# A minibinder against a VRR-NUC domain-containing protein

A phenylalanine on a strand, with a tryptophan next in the chain, marks this site on the VRR-NUC domain-containing protein from Lachnospiraceae bacterium MD335. Facing it is a helical minibinder of 77 residues. All structures and binding outcomes here are computer predictions, not measurements.

Target sequence: MNLRNMKRGEDTEQIKVMRWAAGAECRYPELRWLYHVPNGGSRDSAEAIKLKNMGVKRGVSDLCLPFPHGRYHGLYIEMKYGRNRTTKEQAEFLRDMSDAGHCVAVCHDAQSAAGLIEQYINLPENGLVSFSVLKEFSCFWDEDGICHIKLPGPFA

Starting binder: QTEEERLKENIERNEKEIGIHIEEALKNKNPKILAKTRALKKKFDDVKKSSLSAKEKVKLLKDIFEEAFDIKKEAAQ

Structure prediction before any mutation:
Amino acid sequence: MNLRNMKRGEDTEQIKVMRWAAGAECRYPELRWLYHVPNGGSRDSAEAIKLKNMGVKRGVSDLCLPFPHGRYHGLYIEMKYGRNRTTKEQAEFLRDMSDAGHCVAVCHDAQSAAGLIEQYINLPENGLVSFSVLKEFSCFWDEDGICHIKLPGPFA
Amino acid sequence: QTEEERLKENIERNEKEIGIHIEEALKNKNPKILAKTRALKKKFDDVKKSSLSAKEKVKLLKDIFEEAFDIKKEAAQ
Repeated sequence: MNLRNMKRGEDTEQIKVMRWAAGAECRYPELRWLYHVPNGGSRDSAEAIKLKNMGVKRGVSDLCLPFPHGRYHGLYIEMKYGRNRTTKEQAEFLRDMSDAGHCVAVCHDAQSAAGLIEQYINLPENGLVSFSVLKEFSCFWDEDGICHIKLPGPFA
Repeated sequence: QTEEERLKENIERNEKEIGIHIEEALKNKNPKILAKTRALKKKFDDVKKSSLSAKEKVKLLKDIFEEAFDIKKEAAQ
């Protein structure tokens, strides 16, 4: 799959997450503030330079839920599609956020992102997200110590 | 924490999660799923017992994880 198809797949899955979140606001009102950080690049344009000067940073994760739950200060999710890997900048951001006490993950489909968000919101006081006890998730820990999450779903 | 220590920790986590995948898949009654799972288990056991470096093990475990996920996805159809 070429880069354009991978980007379309990631965008489609992210839109599904945001649609799920909108529908889930009745159960979890804080989901109104699940937000996306757009990091679309423009080649050496004046707009790209302006955005950099305004503080746009490479590697910042796609989704943030800025509410503490369990032991965590917040939740950061990098959206991917299929077997795609994080960039170096994305991995560095996620590691730094994890070290700072945030929950972080790379989600390879909408179902895994929604499931993680729901577990996160329902954490008991001082609780940790447990990827190993989520029978519905397929979890792989990459070289940077970041968990990659997948669920079987309607991607085919 | 050193890179080597981190890689060892990741290997332990991945081996545990892949093991859970394989145990779940062995419960499947579909002969095609069982055959694929048994072949995958042999690969997994060989990697776990190998004297390969931590870096090489992580790469092979990734391949095994992806195959385990493909089996899970097929089983869900």

That phenylalanine is the target's F140. Binder helix 1 lies against neighbouring W141, while helix 3 runs from F140 past the target's R83 and K150 to a loop at P152. Residues numbered above 77 belong to the target, and all others named here belong to the binder. Each mutant is made from and compared with the baseline, the best design so far.

## The charged and aromatic face of helix 3

What happens when helix 3 takes E66->L and D70->K? Computed binding goes down sharply. In the baseline, E66 forms salt bridges with the target's R83 and K150, and D70 pairs with R83. The mutant cannot be placed reliably on the target, plausibly because it removes both acids and brings a positive charge to an already positive patch.

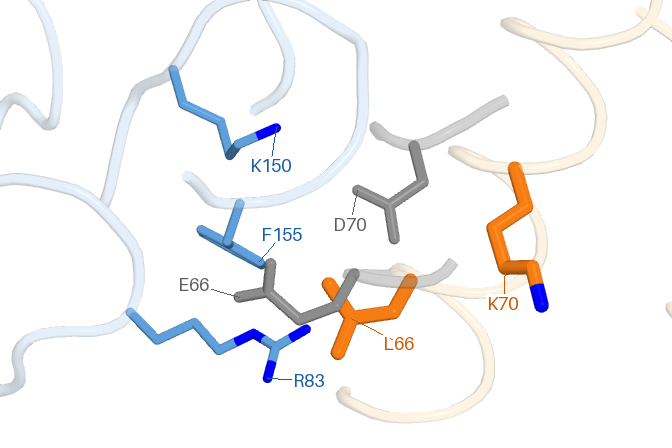
E66->L and D70->K near target R83, K150 and F155, with old side chains gray, new ones orange and target residues blue. The close-ups each come from a single predicted structure, whose polar contacts are dashed; the text counts only contacts that most of the models share.

How does the binder fare with E17->R, E66->H and F69->L? The modelled interaction gets much weaker, and no dependable pose emerges. Histidine lacks the negative charge of E66, leucine offers less surface than the F69 ring lying on target S138, K150, L151 and P152, and arginine reverses a helix 1 charge beside S132. Any of these could contribute.

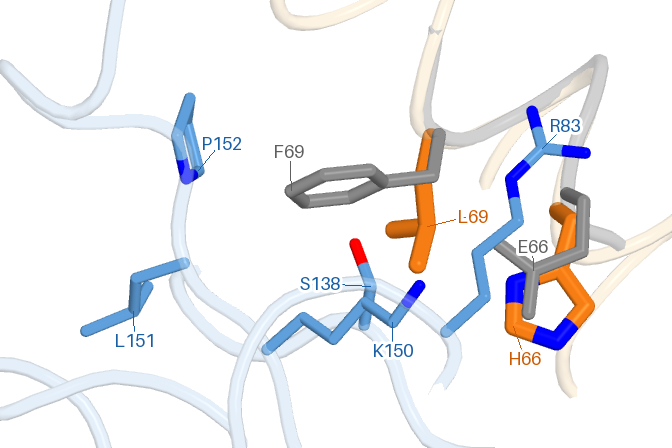
F69->L and E66->H, laid onto the baseline pose, with target R83, S138, K150, L151 and P152.

What if F69->L comes instead with L7->Y in helix 1? Predicted binding is reduced. Y7 keeps the contact with target E143 and adds a hydrogen bond to its backbone, but L69 no longer reaches L151, and binder K73 comes off P152. The smaller side chain at 69 is the likelier cause, though the pair is not separated.

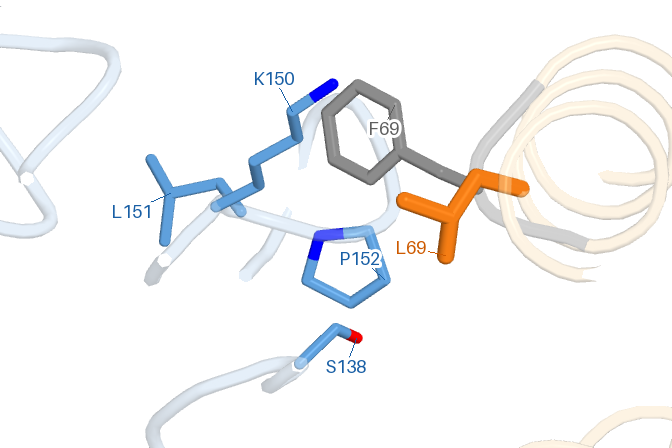
F69->L beside target S138, K150, L151 and P152.

What do K62->Y, E66->D and K73->N do together on helix 3? They are predicted to strengthen binding, and this mutant becomes the baseline. Where K62 touches only F140, Y62 also lies against target R85, D142 and H148, hydrogen bonding to the histidine. D66 keeps the K150 salt bridge and switches its arginine partner from R83 to R85, while N73 trades P152 packing for a hydrogen bond to the G153 backbone.

The binder also shifts, bringing V58 onto F140 and D142 and costing R6 and N10 their hydrogen bonds to the target backbone. Tyrosine's broad ring and polar tip seem suited to this mixed surface, but the gain belongs to the whole set.

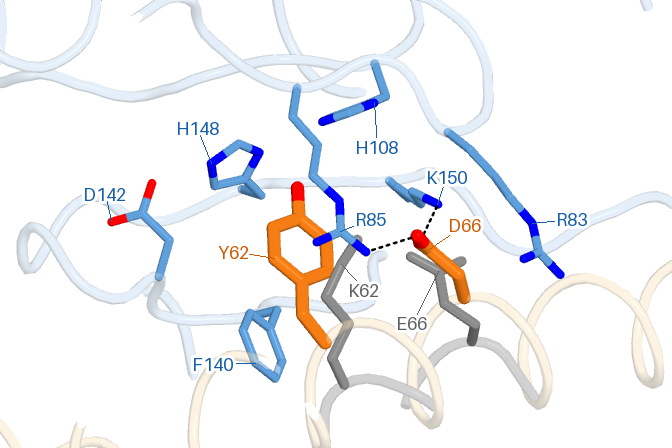
K62->Y and E66->D among target R83, R85, F140, D142, H148 and K150.

## The rim of the site and the arginine patch

How does L7->P, early in helix 1, affect the complex? It is predicted to weaken binding greatly. L7 rests on target E143, whereas proline finds no lasting partner. Proline also lacks the backbone NH that helical hydrogen bonding needs, so a disturbed helix may matter more than the missing contact.

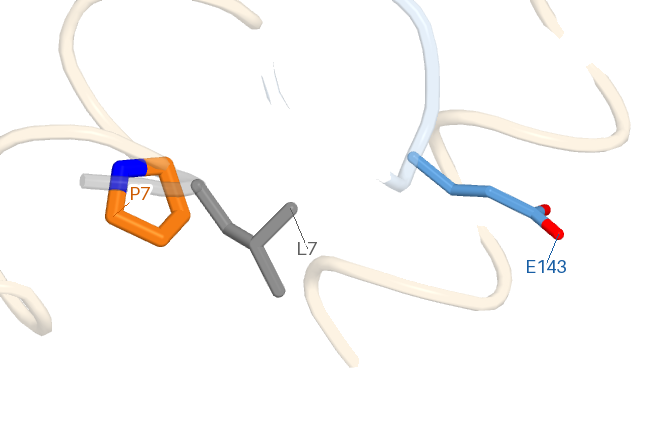
L7->P beside target E143.

Near the end of helix 3, what follows from N73->F? Predicted binding is essentially unchanged, and the baseline keeps N73. The ring lies on target G153 and P154 in place of the hydrogen bond to the G153 backbone. Packing and polar contact appear to be worth about the same here.

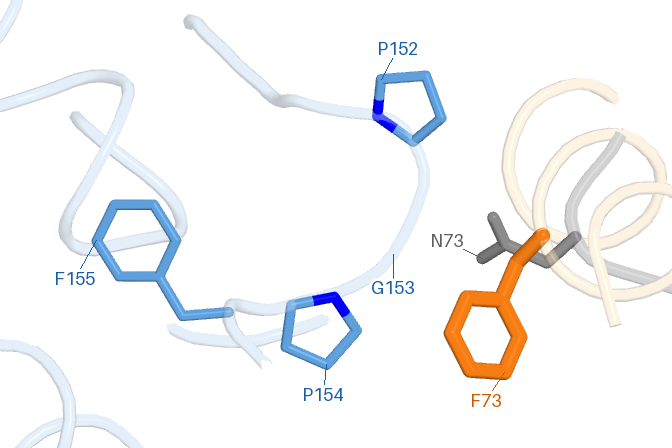
N73->F along target P152, G153, P154 and F155.

Where do D63->R, D66->E and D70->W leave the interaction? Computed binding falls a long way. R63 loses the salt bridge to target R85, W70 only grazes its position's former partner R83, and binder Y62 parts from H148. E66 still bridges to R83 and K150, as in the starting design, so the loss of the acids at 63 and 70 is the more probable explanation.

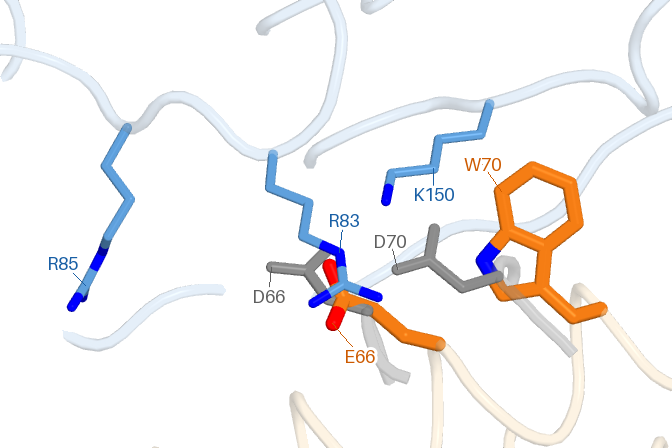
D66->E and D70->W facing target R83, R85 and K150.

## The strand around F140 and W141

What comes of N28->S in a binder loop with V58->I in helix 3? The modelled interaction gets stronger, and both substitutions are carried forward. Position 28 has no persistent contact in either form. I58 meets the same F140, D142 and E143 as valine, perhaps filling the space better with its extra carbon, and binder E17 gains packing and a hydrogen bond with target S138. Neither substitution can be credited alone.

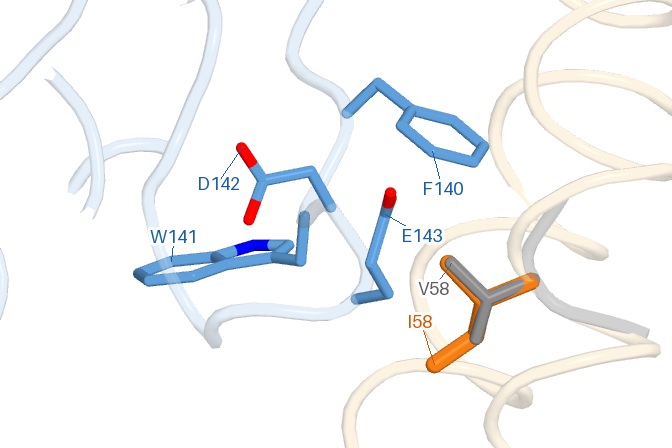
V58->I beside target F140, W141, D142 and E143.

What is the effect of F65->L, midway along helix 3? Computed binding goes down. The phenylalanine spans target S138, C139, F140 and K150, while leucine reaches only F140. Nearby, Y62 loses D142 and D66 loses its bridge to R85, which new contacts at E143 do not offset. The flat ring probably both covers the strand and helps seat its neighbours.

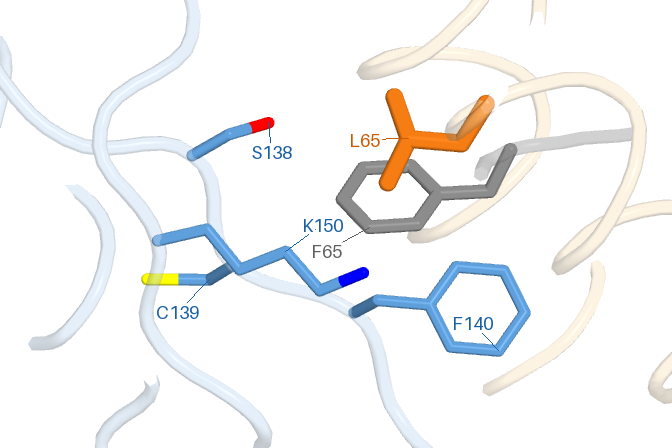
F65->L over target S138, C139, F140 and K150.

Suppose helix 1 takes N10->D, R13->F and E17->T: what then? Predicted binding is greatly reduced, with no trustworthy placement of the binder. In the baseline, N10 and R13 lie against target W141, and E17 hydrogen bonds to S138 and the C139 backbone. Changing them together may loosen helix 1 from the strand, but their separate shares are unknown.

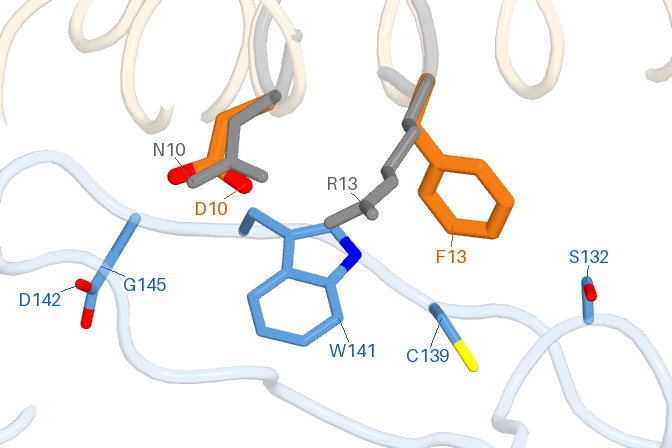
R13->F and N10->D, laid onto the baseline pose, near target C139, W141 and D142.

Does pairing E17->Q with L61->F change anything? The modelled interaction gets weaker. Q17 still touches target S138 but loses the hydrogen bonds to it and to the C139 backbone, whereas F61 contacts F140 just as leucine does. This suggests that the carboxylate at 17 is a better hydrogen bond acceptor than the amide, although a cost from the bulkier F61 remains possible.

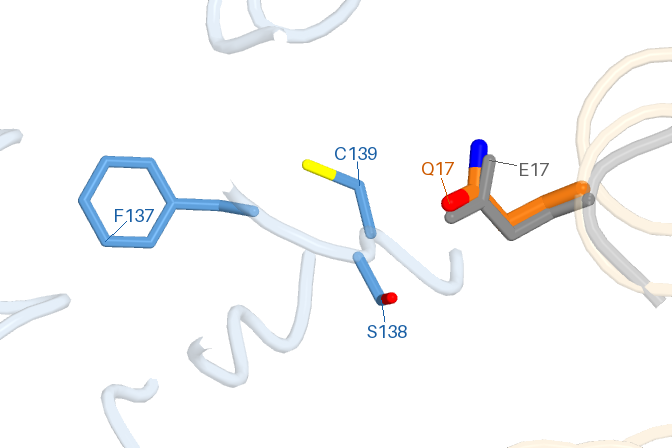
E17->Q beside target F137, S138 and C139.

How does helix 1 respond to N14->M alone? Computed binding drops steeply, and the mutant has no reliable pose. N14 nestles against target F140 and W141 and hydrogen bonds to the W141 backbone. Methionine is longer and has no amide, so it likely leaves that backbone group without a partner and fits the space poorly.

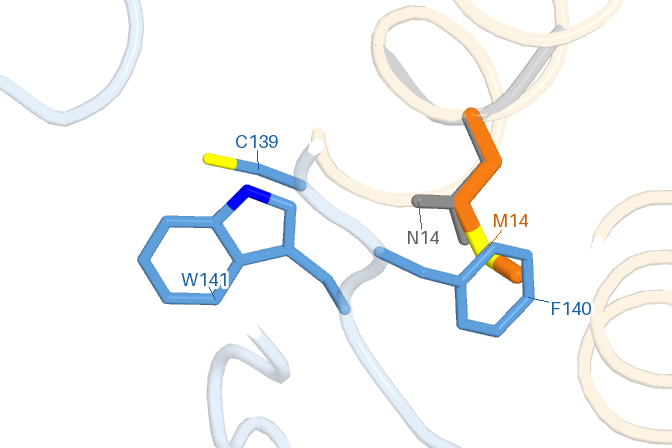
N14->M, laid onto the baseline pose, with target C139, F140 and W141.

## Helix 3 and its neighbours, from E143 to P152

What results from K55->Q with D66->K? The pair is predicted to weaken binding severely. K55 only brushes target E143, so Q55 gives up little. K66, however, loses the salt bridges to R85 and K150 and sits close to positively charged R83, while binder Y62 slips off R85. The charge reversal is the probable cause.

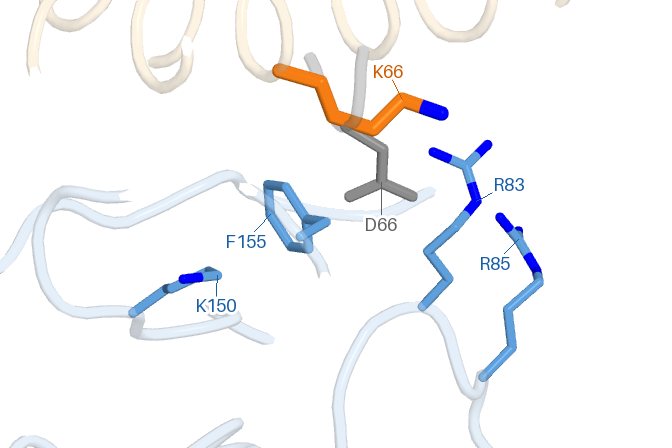
D66->K among target R83, R85, K150 and F155.

What does the polar substitution L61->N do? Computed binding stays about level, and L61 remains in the baseline. Both side chains touch target F140, as phenylalanine at this position also does. The contact apparently does not depend on a hydrophobic residue.

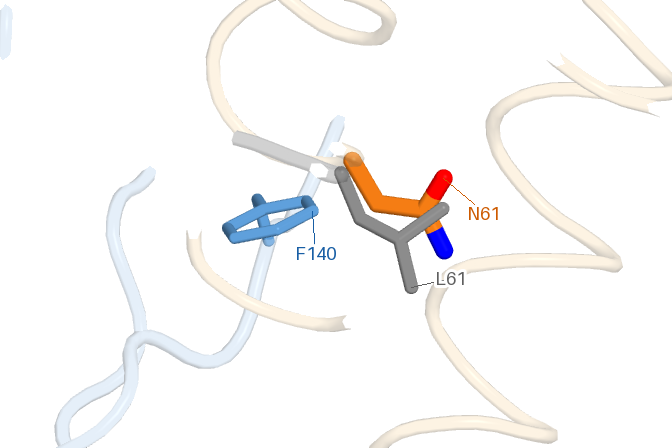
L61->N beside target F140.

How do N14->H and Y62->A fare in combination? The modelled interaction becomes far weaker, and the binder's position is uncertain. Alanine cannot reproduce the reach of Y62 across target R85, F140, D142 and H148, and histidine puts a ring where the small N14 amide meets the W141 backbone. Given the methionine result, the change at 14 might suffice, but both may contribute.

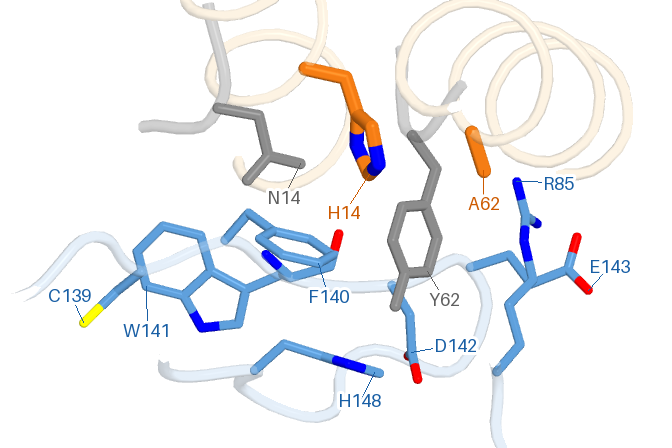
Y62->A and N14->H near target R85, F140, W141, D142 and H148.

What about K72->R, toward the end of helix 3? Predicted binding is improved, and R72 joins the baseline. K72 touches target P152 in the starting design but by now has no stable contact, and arginine regains it. Since the charge is the same, the benefit presumably comes from longer reach and a flat guanidinium group that can lie against proline.

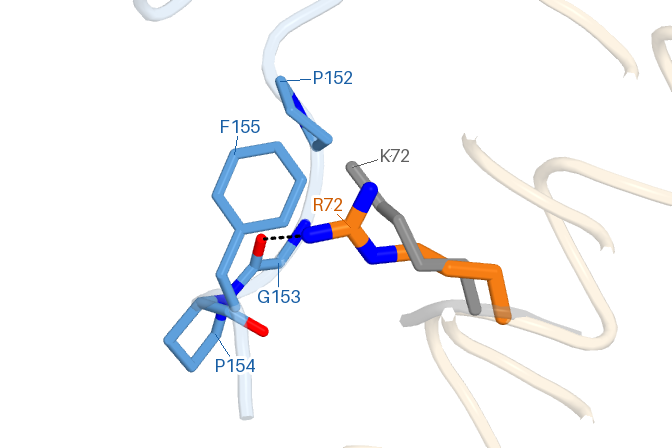
K72->R beside target P152, G153, P154 and F155.

Which way do Y62->R and D70->L move the prediction? Computed binding goes far down. R62 retains the F140 contact and the H148 hydrogen bond, but loses D142 and places a positive charge near target R85. L70 gives up the R83 salt bridge. Each substitution makes the binder less negative opposite these arginines, which plausibly explains the loss.

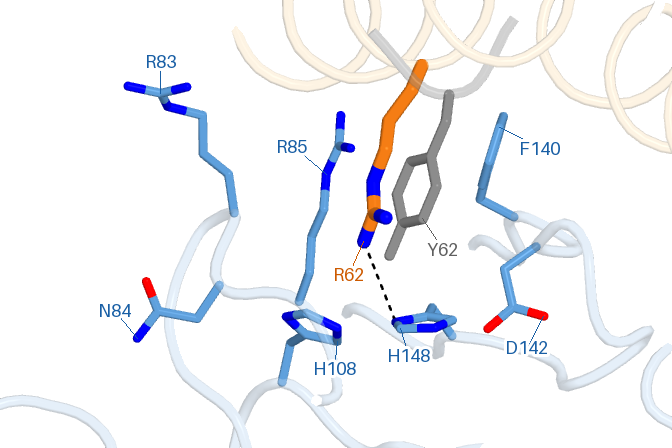
Y62->R among target R83, R85, F140, D142 and H148.

## The surface around S138

What happens in helix 1 with E17->G? The substitution is predicted to weaken binding. Glutamate packs against target S138 and hydrogen bonds to it, while glycine makes only a glancing contact with V133. Glycine may also loosen the helix, but the lost hydrogen bond is a feature shared with the Q17 mutant.

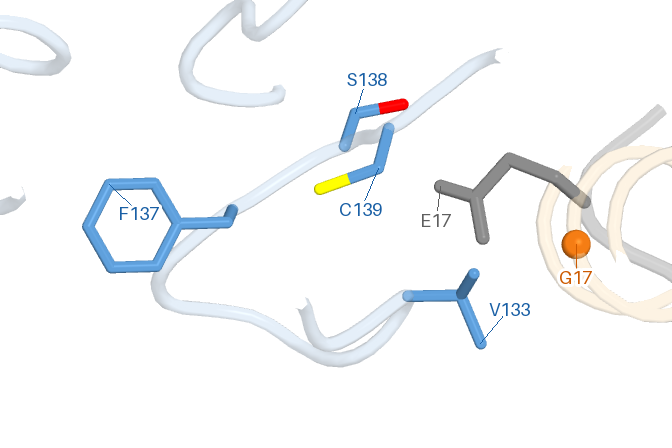
E17->G near target V133, F137, S138 and C139.

And how does H21->S in helix 1 combine with F65->D in helix 3? Predicted binding is reduced by a wide margin. S21 loses the histidine's hydrogen bond to target S138 and scarcely reaches V133. D65 keeps F140 and forms a salt bridge with K150, but leaves S138. As with leucine at 65, the missing ring probably matters, and burying a charge beside F140 may add to the cost. The share due to S21 is unresolved.

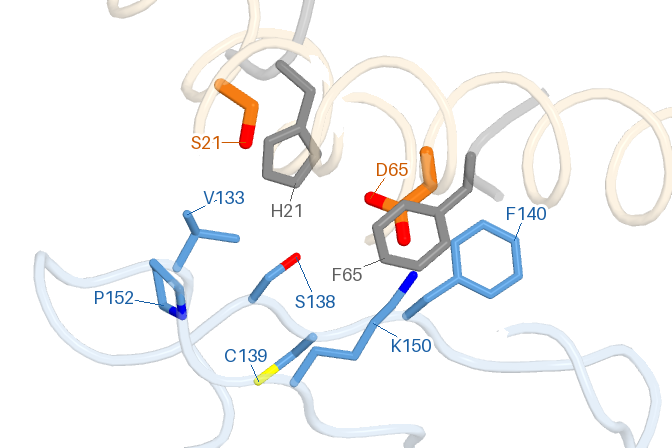
F65->D and H21->S near target V133, S138, F140 and K150.

## The whole interface

The best design overall carries N28->S, V58->I, K62->Y, E66->D, K72->R and K73->N. Its predicted binding is far stronger than that of the starting binder, and its interface is modelled with confidence.

Final binder: QTEEERLKENIERNEKEIGIHIEEALKSKNPKILAKTRALKKKFDDVKKSSLSAKEKIKLLYDIFDEAFDIRNEAAQ

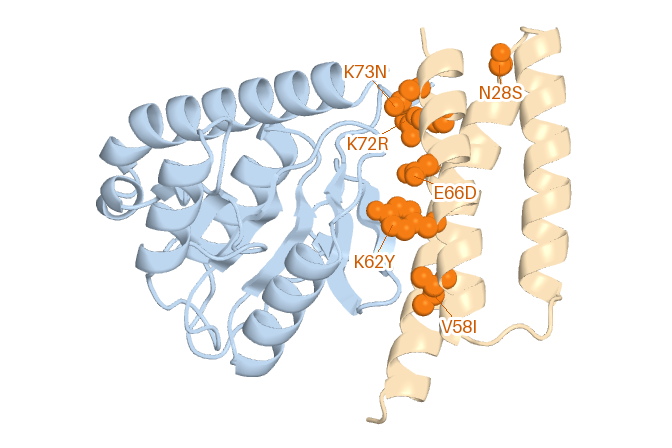
The final complex, with the target pale blue, the binder pale orange and side chains that differ from the start as orange spheres.

The predictions favor an aromatic ridge on binder helix 3: Y62 against target F140 and H148, F65 across S138, F140 and K150, and F69 against L151 and P152. Alongside it they favor acids at 63, 66 and 70, facing the target's R83, R85 and K150. Arginine at 72 suits P152, and isoleucine at 58 appears to suit the F140 end. On helix 1, they favor asparagine at 14 for the W141 backbone and glutamate at 17 for S138. Single substitutions support the choices at 14, 17, 65 and 72, while the others are inferred from combined changes.

Positions 61 and 73 look more permissive. The predictions argue against proline within helix 1, replacing the hydrogen bonding side chains at 14 and 17, shrinking or charging the aromatic ridge, and putting positive or hydrophobic residues in place of the acids opposite the target's arginines.